Scientist: An isoleucine on a target loop meets several binder side chains at once. The target is UbiE, the C-methyltransferase of ubiquinone and menaquinone biosynthesis.

Its sequence is: MEDMSYWKEVWERKGRSNTKCLEELDGYEDTTANVKEIARQITIELDIKETDKILEVACGAGGLAQYIKCGEYVGVDYSSTLVKKHIKLLNNSVLHGEANDLIFKDKTFDKVFCFGAFHYFPNQEYAKQAIAELKRIAKDAIFIGDLPVTSHREEHLLYDKKDFQDWNITDGYYNPCRFNVSLKLR

The starting 94-residue minibinder is: SGLTLEQEFEVLEEILNKIVELLKEFRKARGEKAKEAVRKKIRGRAQEFEDALKDFGFLTPELKEAIAELKKAKEPDDAFLELYFKYMRMRSGQ

The predicted pose of the binder on its target:
């Protein structure tokens, strides 16, 4: 089964829905997640300043972006329909793109984050390439959140905390089977 | 007029998405011959974007200059990003 096209089609269908609710477009409607609180916790973890240039990778329709206060926001997502919704509803600078091959130059952004998307990647090599891209384009810090150690979904890519030994590891914000990692780059 | 404002933006943004795919192709291209073949495709899409902006009444001198810079760029990523962000500023003013 070709995992890449499965999840991409799932998210393209989400972006075609008629809802204007950003949390629903980003798939939070059937979870215990408090999206505003998650955005607040990411802001704290990355020490996001109102002068910072921020990239959100796999930003979806902007469920988190609506709550991030920063100097300049840029988003990237691989779903064209979610990108269209994000631009229409929030008027943010959002590009269509894949996490493992980002257009940005080295050290373009003060902080970079990706939340709730790594389990949709097709394999560990793609995830490794995505992490390398985040390290390349971030100046100060990276946050990757909602990484599953286990999942009830067979299609989810799973991650091992031991592969992040050099990162700061914290518990998931709303799901006990998930964890977050952050890295200061300076 | 046959298109809504939203539909005009959708046409413009679809062309920008095609350029994004060509930029991915450019980064994978090996050797100057392969890179120049992709530059040629990017120039064609950039002209298509300019024509659509003109047809819809959105072509500003700033956007025309950014499109020209993209067409002549040996390394198109930065020129495209500049064009993209200028487009988004124009779009947000509508």
């Amino acid at each position: 089964m070709e995992d890449m096209s499965y999840w991409k089609e799932v998210w393209e269908r989400k972006g075609r829905s008629n809802t204007k609710c950003l949390e629903e477009l980003d798939g939070y409607e059937d979870t215990t997640a408090n999206v505003k609180e998650i955005a607040r916790q990411i802001t704290i973890e990355l020490d996001i300043k109102e002068t910072d240039k921020i990239l959100e990778v796999a930003c979806g329709a902007g469920g988190l972006a609506q709550y991030i206060k920063c100097g300049e926001y840029v988003g990237v997502d691989y779903s064209s329909t979610l990108v269209k919704k994000h631009i229409k509803l929030l008027n943010n600078s959002v590009l269509h793109g894949e996490a493992n091959d980002l257009i940005f130059k080295d050290k373009t952004f003060d902080k970079v984050f990706c939340f709730g998307a790594f389990h949709y990647f097709p394999n560990q090599e793609y995830a490794k390439q995505a992490i390398a891209e985040l390290k390349r384009i971030a100046k100060d810090a990276i946050f990757i959140g909602d990484l599953p150690v286990t999942s009830h979904r067979e299609e989810h890519l799973l991650y091992d905390k031991k592969d992040f030994q050099d990162w700061n590891i914290t518990d998931g914000y709303y799901n006990p089977c998930r964890f977050n990692v952050s890295l200061k780059l300076r | 007029s046959g298109l809504t404002l939203e539909q005009e933006f959708e046409v413009l943004e679809e062309i920008l998405n095609k350029i994004v795919e060509l930029l991915k192709e450019f980064r994978k291209a090996r050797g100057e011959k392969a890179k120049e073949a992709v530059r040629k495709k990017i120039r064609g899409r950039a002209q298509e974007f300019e024509d659509a902006l003109k047809d819809f009444g959105f072509l500003t001198p700033e956007l025309k200059e950014a499109i020209a810079e993209l067409k002549k760029a040996k390394e198109p990523d930065d020129a495209f990003l500049e064009l993209y962000f200028k487009y988004m500023r124009m779009r947000s003013g509508q």

How do they fit together?

Colleague: That residue is the target's Ile103. The binder's first and fourth helices cover it and reach across neighbouring strands to a target helix. All structures and binding changes here are computed predictions, unconfirmed by measurement.

Scientist: What do the binder swaps E13F and Y84H do?

Colleague: This mutant is predicted to bind far more tightly and becomes the best design so far. On the binder's first helix, Glu13 has no stable contact, whereas Phe13 lies against target Val83, Lys84 and Ile87, plausibly burying nonpolar surface. On the fourth, His84 trades tyrosine's hydrogen bond to the target's Val94 backbone for one to Ser93. Either swap could contribute.

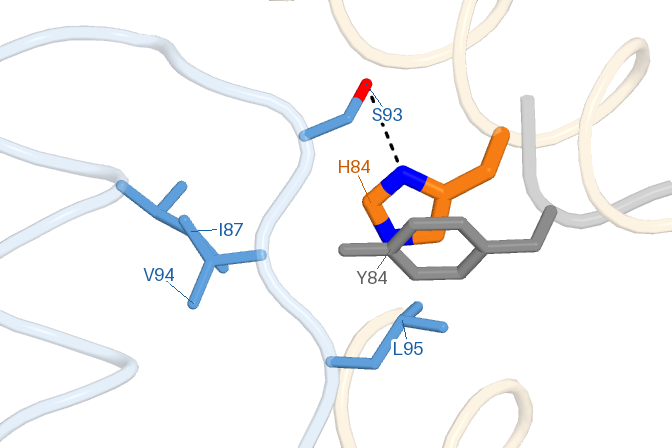
Y84H is shown with the old side chain gray, the new one orange, and target Ile87, Ser93, Val94 and Leu95 blue. Throughout, dashed lines are the polar contacts of just the one model drawn; the text goes by what most predictions agree on, which may be fewer bonds.

Scientist: What about adding D78W and F85N?

Colleague: They are predicted to impair binding severely, so neither stays. On the binder's fourth helix, Trp78 touches target Lys105 and Thr108 but loses aspartate's salt bridge to Lys105. Binder Asn85 hydrogen-bonds to target Glu72 and Ser93, giving up phenylalanine's contact with Val74. The new bonds apparently cannot repay those losses.

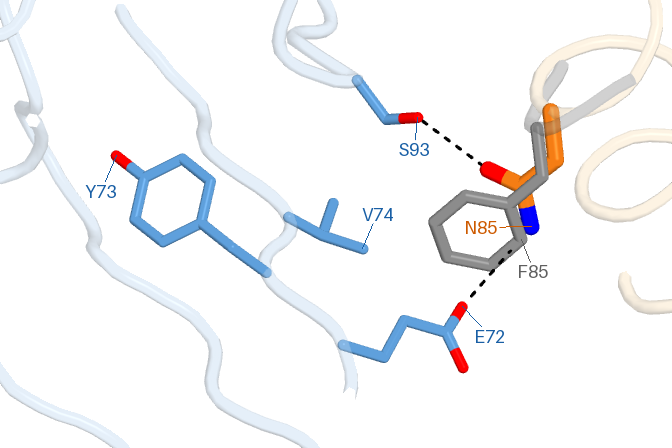
F85N is shown beside target Glu72, Val74 and Ser93.

Scientist: And K24H with L81Y?

Colleague: The mutant is predicted to bind much more weakly and is dropped. Binder His24 adds a hydrogen bond to target Asp101. Binder Tyr81 keeps leucine's contact with target Phe104 and hydrogen-bonds to Lys53 and Glu72. However, binder Phe85 loses target Val74, and binder Arg27 loses Ile103, so the larger ring may disturb the fit.

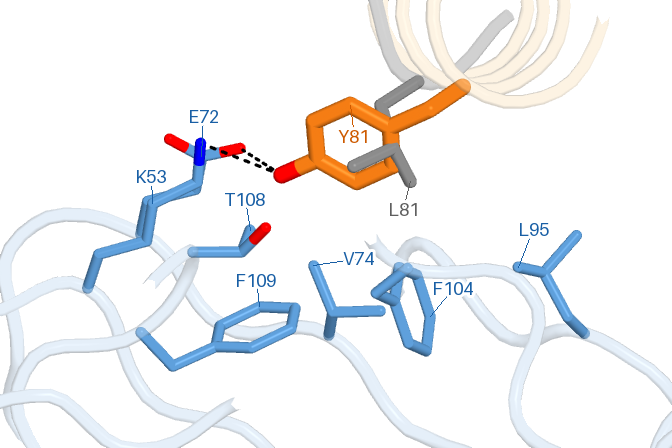
L81Y appears among target Lys53, Glu72, Val74 and Phe104.

Scientist: How does D78W fare with F85R?

Colleague: That pair is predicted to diminish binding and is set aside. Binder Trp78 leaves target Lys105 and only grazes Lys53, while binder Arg85 merely brushes Glu72 and Ser93. Losing both a salt bridge and nonpolar packing is the likely cost.

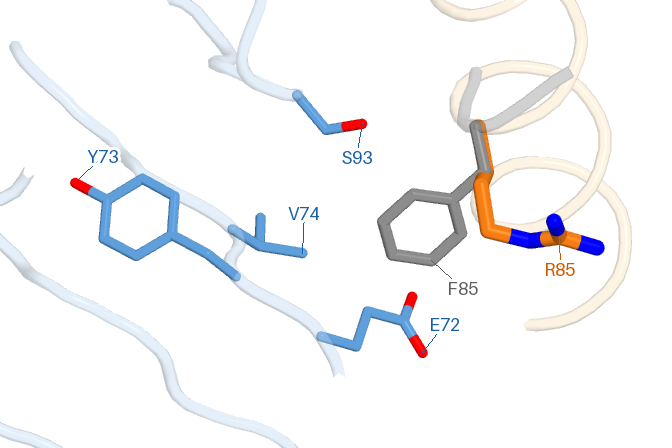
F85R is drawn with target Glu72, Val74 and Ser93.

Scientist: What happens with E10H, R27I and K28R?

Colleague: These first-helix swaps are predicted to impair binding greatly and are not kept. Binder His10 replaces a salt bridge to target Lys84 with a hydrogen bond. Binder Ile27 still touches target Ile103 but cannot make arginine's hydrogen bonds to the loop backbone. Binder Arg28 preserves the bridge to target Asp101. The lost polar interactions may matter, though no swap is isolated.

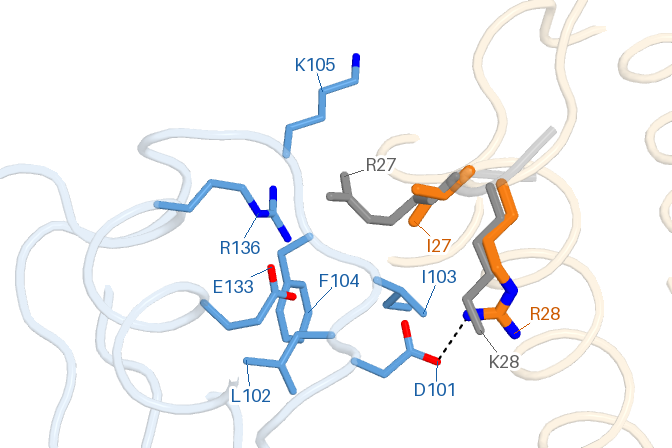
R27I and K28R are shown with target Asp101, Leu102, Ile103 and Phe104.

Scientist: What of F13E, V20Q and L81D?

Colleague: This mutant is predicted to bind far more weakly and is discarded. It has no reliably modelled position on the target, so its contacts cannot explain the result. All three swaps make nonpolar side chains polar or charged, which could discourage burial.

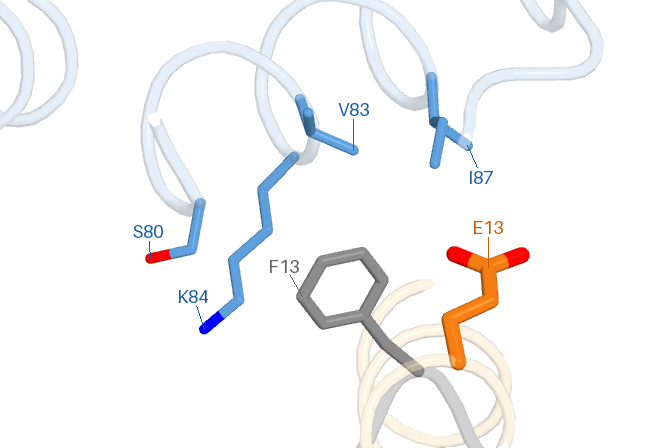
F13E appears beside target Ser80, Val83, Lys84 and Ile87.

Scientist: And D77Q alone?

Colleague: It is predicted to improve binding and joins the best design so far. On the binder's fourth helix, Gln77 stays against target Lys105 without aspartate's hydrogen bond to its backbone. Binder Arg27 gains salt bridges to target Asp101 and Glu133. Removing a negative charge may free that arginine to face the target.

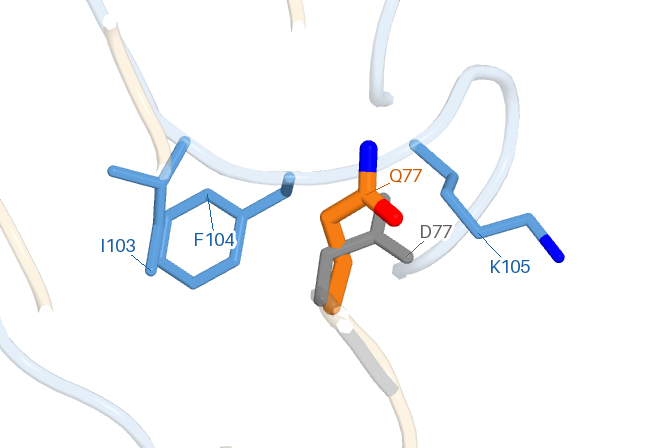
D77Q is shown with target Ile103, Phe104 and Lys105.

Scientist: What do L23V and L81Y do to that design?

Colleague: Together they are predicted to diminish binding, so both leucines stay. Binder Val23 still touches target Ile103, and binder Tyr81 again reaches Lys53 and Glu72. Elsewhere, binder His84 loses its hydrogen bond to target Ser93. Tyrosine's extra contacts may come at its neighbours' expense.

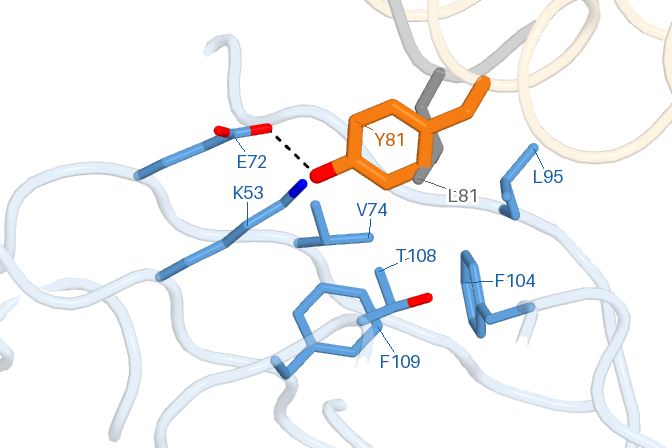
L81Y is drawn with target Lys53, Glu72, Phe104 and Phe109.

Scientist: How about S92A?

Colleague: Predicted binding is essentially unchanged, and serine stays. Either side chain, late in the binder's fourth helix, only skims target Asn91, so little seems at stake.

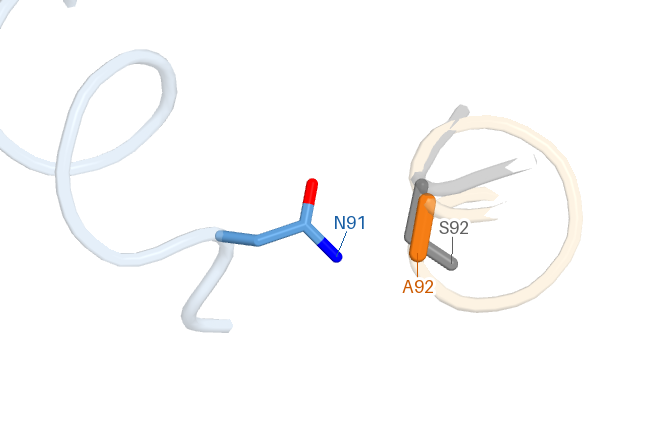
S92A appears next to target Asn91.

Scientist: And F13K?

Colleague: That swap is predicted to impair binding sharply and is rejected. Binder Phe13 rests on target Ser80, Val83, Lys84 and Ile87, whereas lysine hardly reaches Ser80 and Lys84. This single swap shows that the position matters in the predictions, probably because the ring covers nonpolar surface. A positive charge near target Lys84 may add to the penalty.

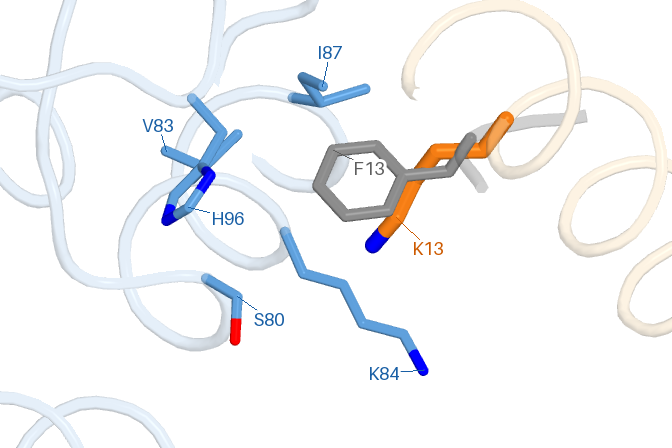
F13K is shown with target Ser80, Val83, Lys84 and Ile87.

Scientist: What comes of E10D, L16I and M88I?

Colleague: They are predicted to boost binding, and all three enter the best design so far. Binder Asp10 keeps the salt bridge to target Lys84 with a shorter side chain. Binder Ile16 brushes target Leu95, where leucine has no lasting contact. Binder Ile88 retains methionine's packing against target Ile87, Asn91 and Asn92, but loses Ser93 and a backbone hydrogen bond to Asn91. Less flexible side chains might help, but the contacts offer no clear explanation.

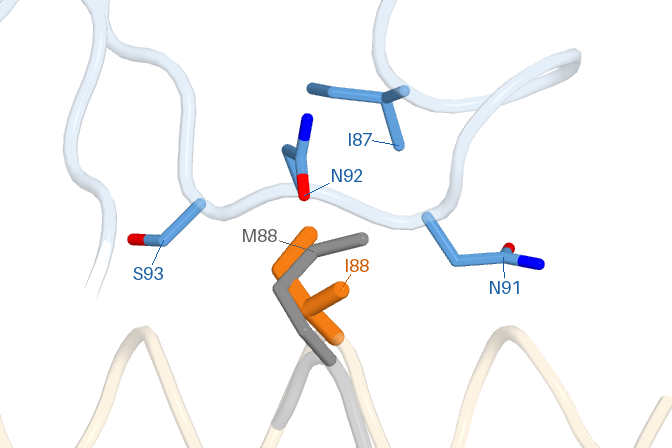
M88I appears among target Ile87, Asn91, Asn92 and Ser93.

Scientist: What does F85L do from there?

Colleague: It is predicted to bind about as tightly, and phenylalanine is retained. Binder Leu85 touches target Glu72 and Ser93 but misses Val74, suggesting that neither the ring nor that contact is essential.

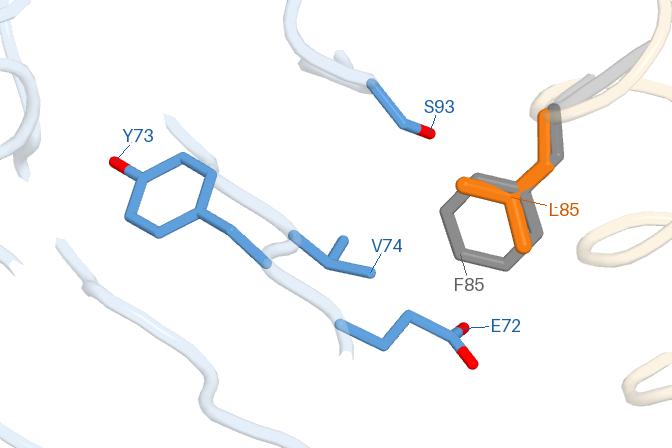
F85L is drawn beside target Glu72, Val74 and Ser93.

Scientist: And Q7E together with F85L?

Colleague: Predicted binding again holds level, and neither swap is adopted. Binder position 7 has no stable target contact either way. Binder Leu85 now only grazes target Ser93, while binder Glu6 gains a salt bridge to target Lys88, possibly compensating.

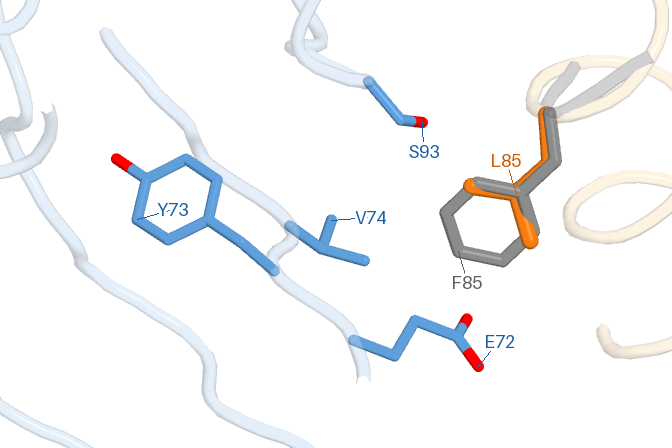
F85L is shown with target Glu72, Tyr73, Val74 and Ser93.

Scientist: What about L81P?

Colleague: The mutant is predicted to bind more weakly, so leucine remains. Binder Pro81 loses the contact with target Phe104. Proline also lacks a backbone amide hydrogen and may distort the fourth helix.

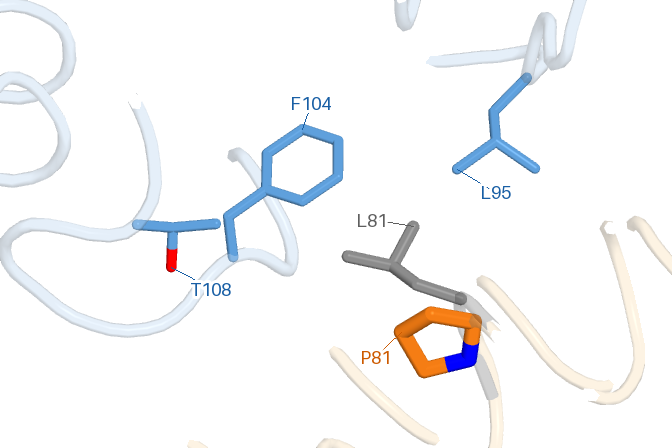
L81P appears with target Leu95, Phe104 and Thr108.

Scientist: How does R27N fare?

Colleague: It is predicted to leave binding about the same, and arginine stays. Binder Asn27 gives up salt bridges to target Asp101 and Glu133 but hydrogen-bonds to the backbone of Leu102 and Ile103. It also removes a positive charge near target Arg136. These effects may cancel, and backbone bonding may be what this position needs.

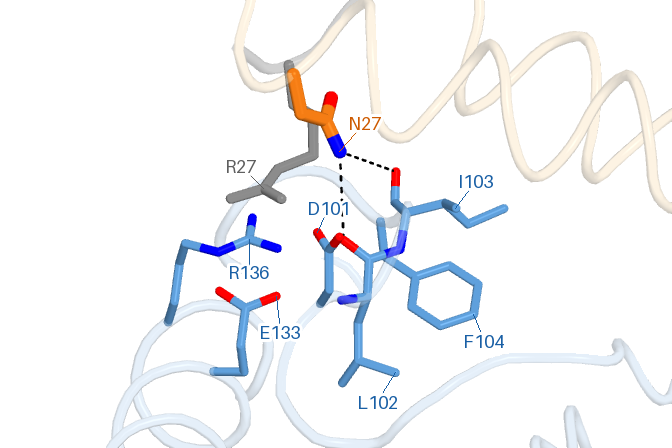
R27N is shown among target Asp101, Leu102, Ile103, Glu133 and Arg136.

Scientist: And L23W with H84V?

Colleague: They are predicted to diminish binding greatly and are dropped. Binder Trp23 reaches target Leu102 as well as Ile103, but binder Arg27 loses its bonds to Leu102 and Glu133, perhaps through crowding. Binder Val84 still touches target Leu95 but cannot make histidine's hydrogen bond to Ser93. Either change could be responsible.

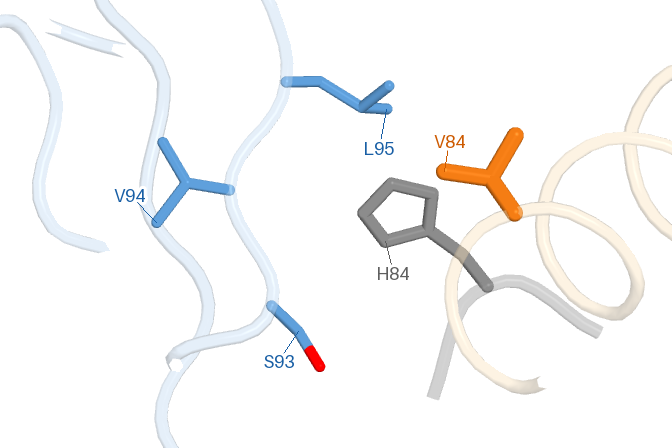
H84V is drawn with target Ser93, Val94 and Leu95.

Scientist: What do F13A and D78W do?

Colleague: This pair is predicted to impair binding and is not kept. Binder Ala13 appears too short to reach the target helix that phenylalanine covers, and binder Trp78 again forfeits the salt bridge to target Lys105.

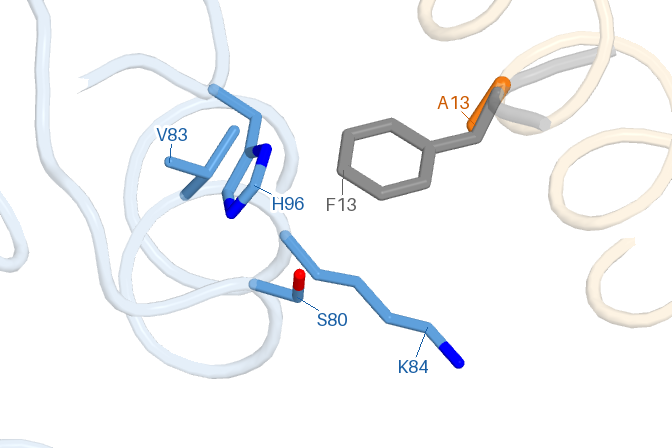
F13A appears beside target Ser80, Val83 and Lys84.

Scientist: Which design ranks highest overall?

Colleague: The one carrying E10D, E13F, L16I, D77Q, Y84H and M88I, which is predicted to bind far more tightly than the start.

Its sequence is: SGLTLEQEFDVLFEIINKIVELLKEFRKARGEKAKEAVRKKIRGRAQEFEDALKDFGFLTPELKEAIAELKKAKEPQDAFLELHFKYIRMRSGQ

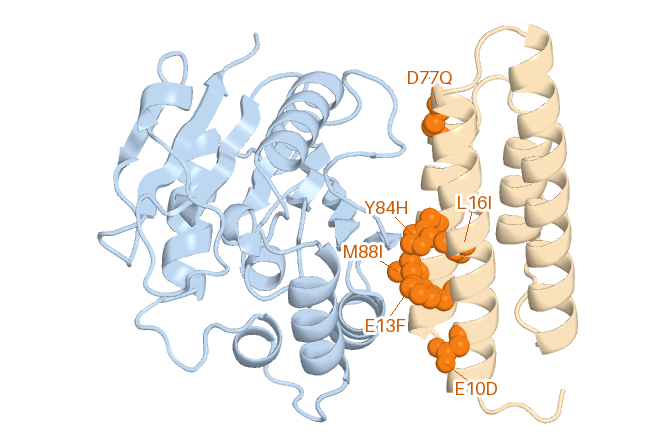
The final complex shows the target in pale blue, the binder in pale orange, and side chains that differ from the start as orange spheres.

Scientist: So what does this target want from a binder?

Colleague: On the binder's first helix, the predictions favor a large nonpolar side chain, Phe13, against target Val83 and Lys84. They also favor an acid at 10 facing Lys84, leucine at 23 on target Ile103, and a side chain at 27 that hydrogen-bonds to that loop's backbone.

On the fourth helix, they favor neutral Gln77 and acidic Asp78 beside target Lys105, leucine at 81 on target Phe104, histidine at 84 bonding to target Ser93, and nonpolar residues at 85 and 88. The preferences at 10, 23, 78, 84 and 88 rest on combined swaps and are less certain.

The predictions argue against charged or tiny residues at binder position 13 and proline at 81. More tentatively, they disfavor tyrosine or aspartate at 81, tryptophan at 23 or 78, and polar residues at 85, even where these bring new contacts.